Designing a nanobody against a phosphoglycolate phosphatase

The surface this nanobody covers on phosphoglycolate phosphatase from Verrucomicrobiota combines helices, strands and loops, and mixes nonpolar side chains with polar and charged ones. All structures and outcomes here are computed predictions, and none is a laboratory measurement.

The target sequence is MPNNSYQLPSAVLWDMDGTLIDQTAGIIRCFADVITQFGKGTPDPMEIRRSMGGTMRHTMGLFIDQSQIDEACVAFRARFPEIMFEGLIILPGALELIKALHQAGIPQGILTNKHGPTARTVSAHCGFDQYIPVCIGNTDTEWNKPQAELTHFAREQIGAEIEGTLYIGDSPTDASTALNAHLTAYGVSTGAHSCAELKQAGATEAFNSLEDLIRFWKL

The starting nanobody is EVQLVESGGGLVQPGGSLRLSCAASGFTFRHYIMSWVRQAPGKGLEWVSYIWLGGDDKNYADSVKGRFTISRDNSKNTLYLQMNSLRAEDTASYYCARINLANMKPDVWGQGTLVTVSS

Residues are numbered sequentially along each chain, with no antibody numbering scheme. Each round makes one or more substitutions in the parent, the best design so far, and is compared with it.

In the starting binder, R30 in CDR1 forms a salt bridge with the target's E142, and L53 in CDR2 rests against the target's F153. What does R30I/L53F do? The modelled interface deteriorates sharply, and the binder has no reliable placement. The lost charge pair, the bulkier ring or both could be responsible. The parent stays.

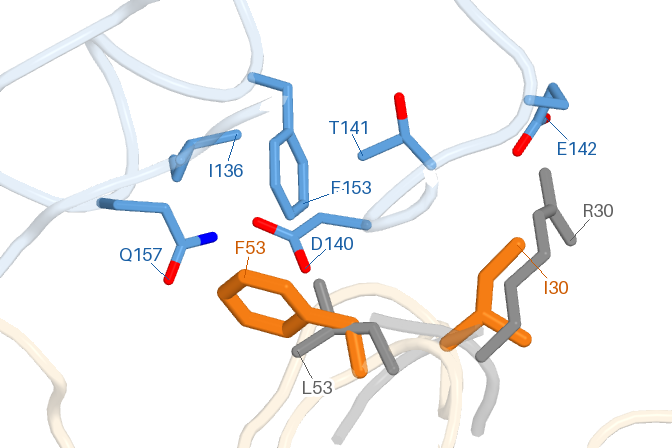
R30I/L53F is shown near the target's E142 and F153, with old side chains gray, new ones orange and target residues blue. The close-ups each come from a single predicted structure, whose polar contacts are dashed; some don't hold up in repeat predictions, and the text doesn't count them.

The binder's G54, in CDR2, only grazes the target's T139 and D140. How does G54L fare? Predicted affinity is higher. The leucine lies against the target's D140 and T141, probably covering loop surface that glycine leaves bare, since even polar residues offer carbon atoms to pack against. G54L is carried forward.

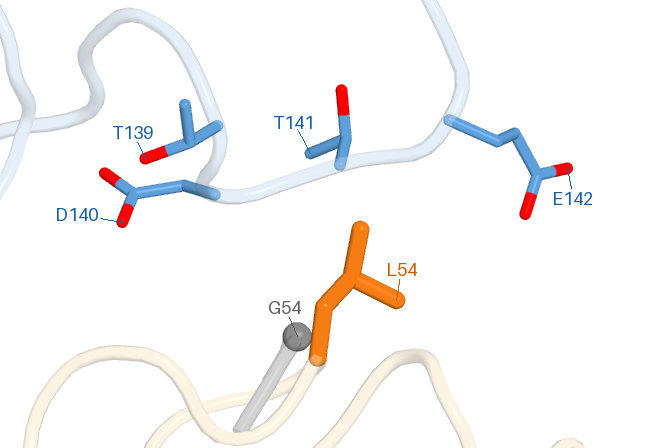
G54L is shown beside target residues T139 through E142.

With the binder's L54 now against the target's D140 and T141, what comes of L54I? The result is a predicted loss. Isoleucine keeps both neighbors and adds the target's T139, so touching more residues need not help. Its branch close to the backbone may suit this turn less well, and leucine stays.

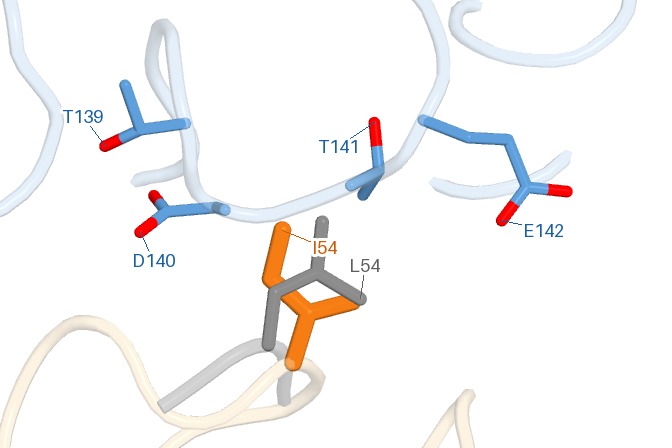
L54I is shown with target residues T139 through E142.

The binder's W52, in CDR2, leans on the target's R120 and D140, while L101, in CDR3, meets the target's V134, I136 and Q157. Where does W52F/L101I lead? The modelled interface deteriorates. F52 retains only R120, and I101 only Q157. Both seem to have less reach, though their shares of the loss cannot be separated. Neither is kept.

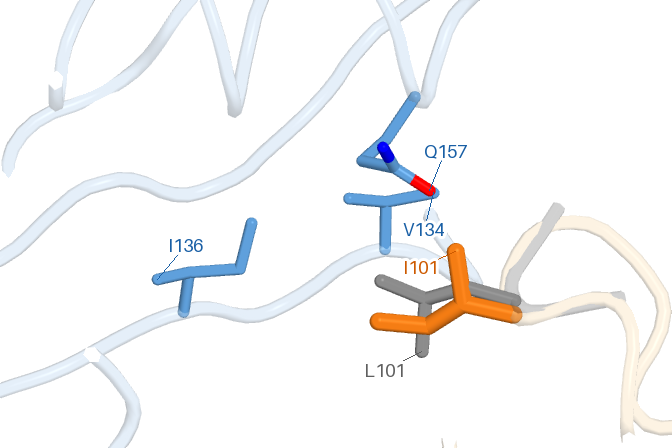
L101I is shown near the target's V134, I136 and Q157.

The binder's L101 therefore still sits on the target's V134, I136 and Q157. What happens with L101M? Predicted affinity is much higher. Methionine keeps these partners and also reaches the target's F153. Its long, flexible, unbranched chain probably follows this largely nonpolar patch better than leucine or isoleucine can. This variant becomes the parent.

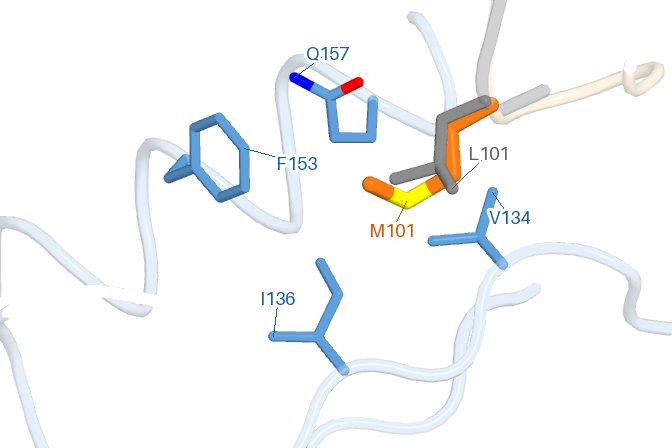
L101M is shown among the target's V134, I136, F153 and Q157.

In CDR2, the binder's D56 packs against the target's T139 and hydrogen bonds to it, whereas K105 in CDR3 has no lasting partner. What is the effect of D56G/K105L? Predicted affinity is about the same. G56 merely brushes the target's P117, and L105 makes no stable contact. The hydrogen bond may be worth little, unless the two changes offset each other. The parent is retained.

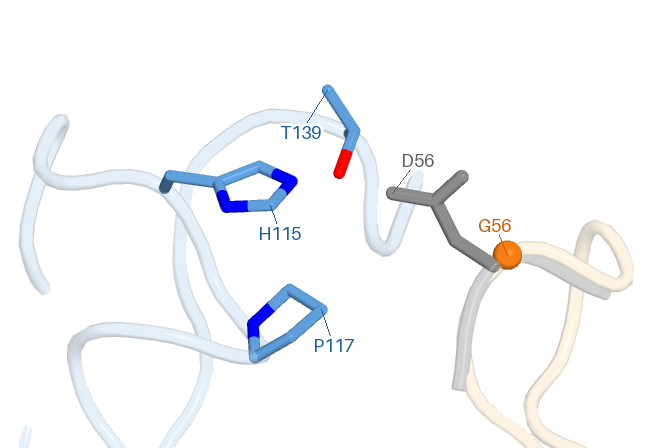
D56G is shown near the target's H115, P117 and T139.

Within CDR3, the binder's I99 makes no lasting target contact, and A102 lightly touches the target's P133, V134 and Q157. How does I99V/A102I compare? The modelled interface is essentially unchanged. V99 also lacks a partner, while I102 settles against the target's V134 and I158. That extra packing brings no net benefit in this pair, which is set aside.

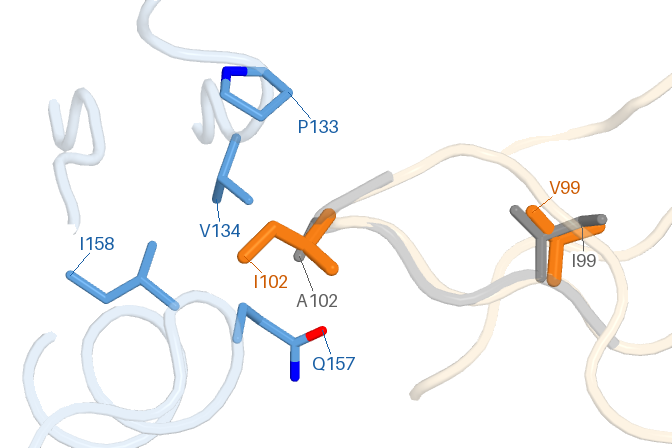
I99V/A102I is shown with the target's P133, V134, Q157 and I158.

The binder's L54 still contacts the target's D140 and T141. What does L54I do in a parent carrying M101? Predicted affinity is again lower. This time isoleucine packs only against the target's T139. The repeated result suggests that shape matters here, as the two side chains are the same size. Leucine remains.

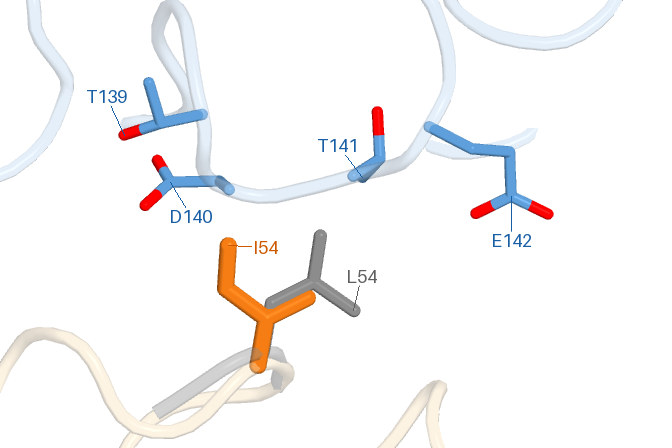
L54I is shown alongside the target's T139, D140, T141 and E142.

The binder's A102 skims the target's P133, V134 and Q157. What follows from A102G? There is no clear predicted change. Glycine skims the same residues, so alanine's methyl group apparently contributes little. The parent keeps alanine.

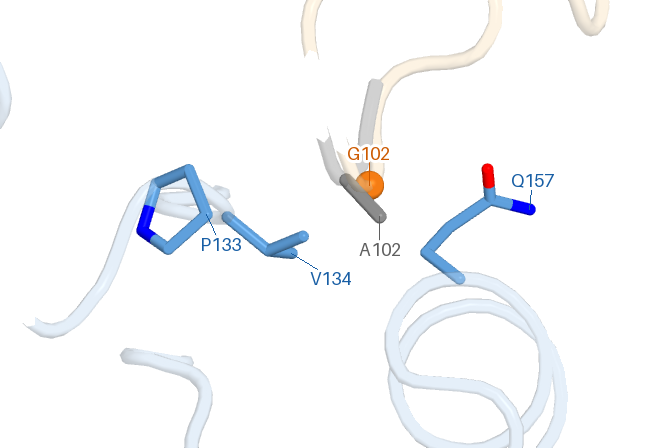
A102G is shown near the target's P133, V134 and Q157.

The binder's R30 pairs with the target's E142, and W52 lies against the target's R120 and D140. How does R30N/W52D turn out? It brings a large predicted loss, with no dependable binding position. Asparagine cannot form the salt bridge, and aspartate trades a broad ring for a negative charge near D140. Either could contribute, and both are discarded.

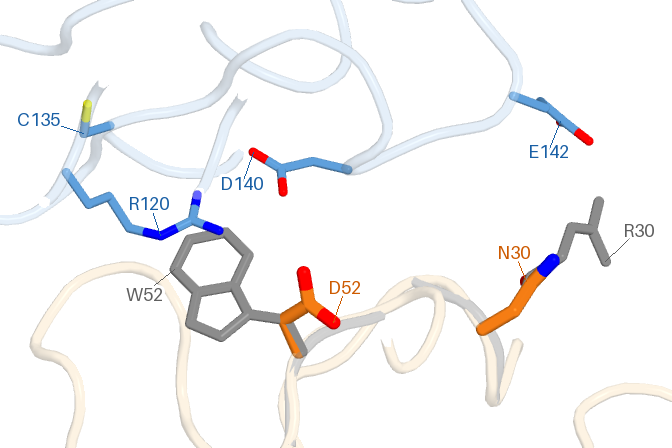
R30N/W52D is laid onto the parent's pose near the target's R120, D140 and E142.

The binder's L53 rests on the target's F153. What does L53I make of that contact? Predicted affinity falls steeply. Isoleucine still packs against F153, so the contacts alone do not explain the drop. The position may need leucine's exact shape, either to meet the ring or to hold CDR2 in place. The parent stands.

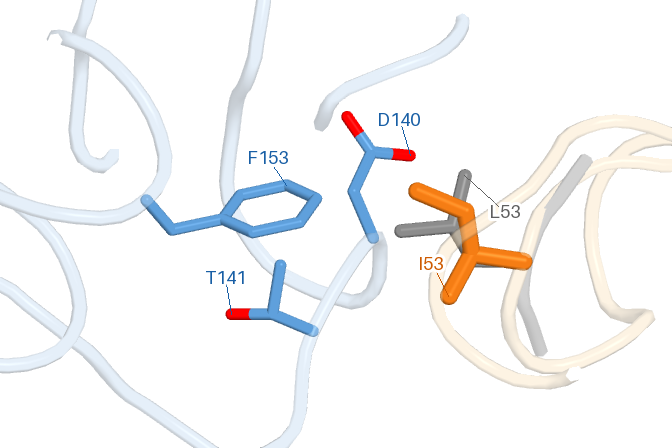
L53I is shown beside the target's D140, T141 and F153.

The binder's R30 bridges to the target's E142, while L54 covers the target's D140 and T141. What is the outcome of R30I/L54I? The modelled interface deteriorates. I30 has no stable partner, and I54 shifts to the target's T139 and D140. L54I alone gives a broadly similar loss, leaving the salt bridge's value uncertain. The binder stays docked with I30, which hints that L53F matters in the first round, although that parent differs. Neither substitution is adopted.

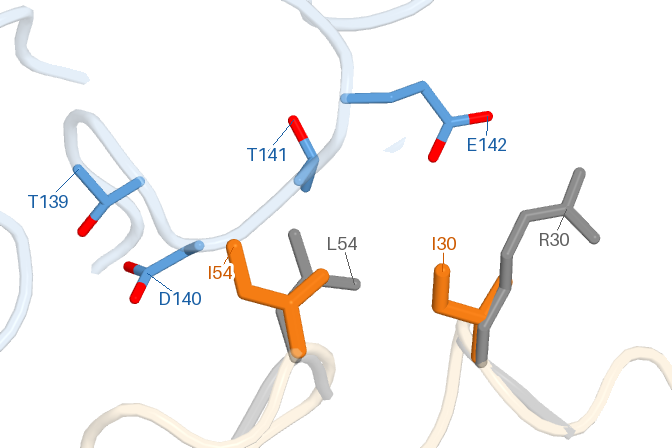
R30I/L54I is shown with target residues T139 through E142.

In CDR3, the binder's N100 has no lasting target contact, and A102 just grazes the target's P133, V134 and Q157. What does N100K/A102I bring? It yields a predicted gain. I102 packs against the target's P133, V134 and I158, while K100 finds no steady partner. Since A102I gives no gain alongside I99V, the new packing cannot simply take the credit; lysine might act through loop shape or overall charge. Both substitutions enter the parent.

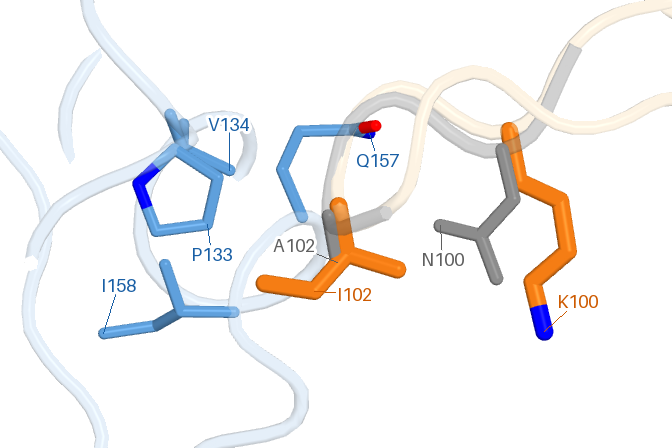
N100K/A102I is shown with the target's P133, V134, Q157 and I158.

In CDR2, the binder's L53 meets the target's F153, and D57 lies against the target's P117 while forming a salt bridge with its R120. How does L53Q/D57L fare? Predicted affinity is far lower, and the binder docks differently. Q53 hydrogen bonds to the backbone of the target's A25, and L57 touches the target's T42. Losing a nonpolar contact and a charge pair together plausibly unseats it. The parent is unchanged.

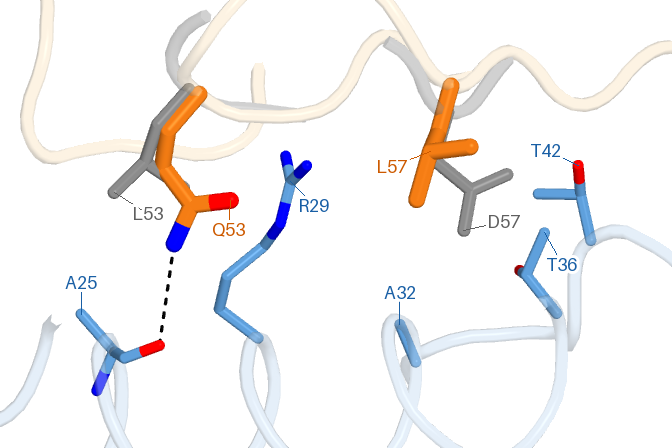
L53Q/D57L is shown near the target's A25 and T42, with the old binder laid onto the new pose.

The binder's D57 thus keeps its contacts with the target's P117 and R120. What happens with D57R? The modelled interface deteriorates severely. R57 only brushes the target's D129. The binder's D56 takes over the bridge to R120 and its H31 gains the target's T141, but W52, L53 and L54 lose the target's D140, F153 and T141, respectively. Repulsion from R120 probably displaces CDR2, and aspartate stays.

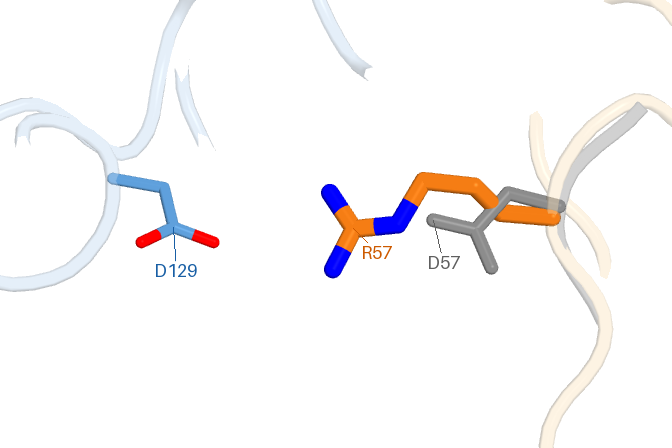
D57R is shown near the target's D129, with the old binder laid onto the new pose.

The binder's I102 sits against the target's P133, V134 and I158. Where does I102V leave the design? Predicted affinity hardly moves. Valine keeps only V134, which suggests that the other contacts add little and fits the tolerance seen earlier at this position. The parent keeps isoleucine.

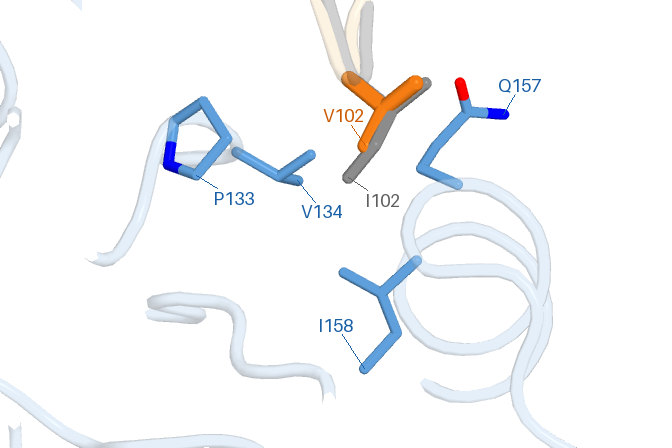
I102V is shown near the target's P133, V134, Q157 and I158.

The binder's L53 packs against the target's F153, and D57 meets the target's P117 and R120. What comes of L53V/D57E? The predicted loss is large. V53 only grazes the target's D140 and F153. E57 keeps the bridge to R120 but brings its charge close to the negative D140. Poorer packing and repulsion may both contribute, and the pair is dropped.

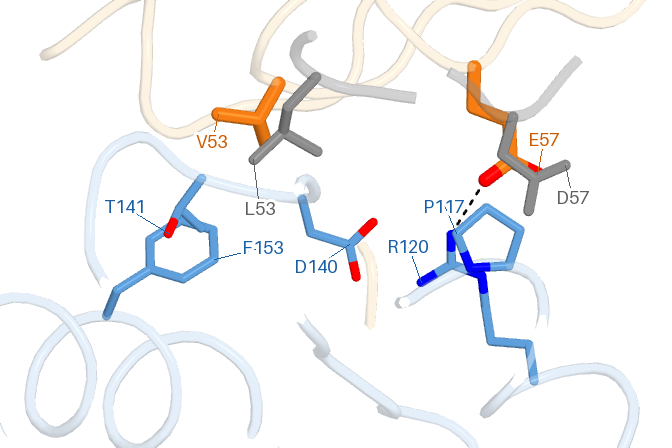
L53V/D57E is shown with the target's P117, R120, D140 and F153.

The best design overall carries G54L, N100K, L101M and A102I. Its interface is confidently modelled, and its predicted affinity is far higher than that of the starting nanobody.

Its sequence is EVQLVESGGGLVQPGGSLRLSCAASGFTFRHYIMSWVRQAPGKGLEWVSYIWLLGDDKNYADSVKGRFTISRDNSKNTLYLQMNSLRAEDTASYYCARIKMINMKPDVWGQGTLVTVSS

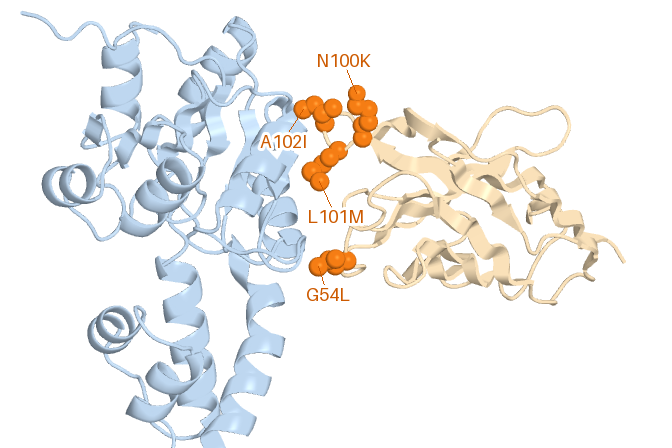
The final complex is shown with the target pale blue, the binder pale orange and side chains that differ from the start as orange spheres.

The predictions favor carefully shaped nonpolar side chains at three binder positions: methionine at 101 across the target's V134, I136, F153 and Q157, leucine at 53 against its F153, and leucine at 54 over its D140 and T141. They also favor aspartate at binder position 57, opposite the target's R120. The binder's W52, against the target's R120 and D140, and R30, paired with its E142, are sensible to keep, though neither is changed alone.

There appears to be more freedom at binder positions 56, 99, 102 and 105. Position 102 tolerates both small and larger nonpolar residues, and the predicted gain from K100 with I102 belongs to the pair. What the predictions disfavor most clearly is isoleucine at binder position 53 or 54 and arginine at 57. Every other replacement at 53 or 57 also accompanies a large predicted loss, though always with a second substitution.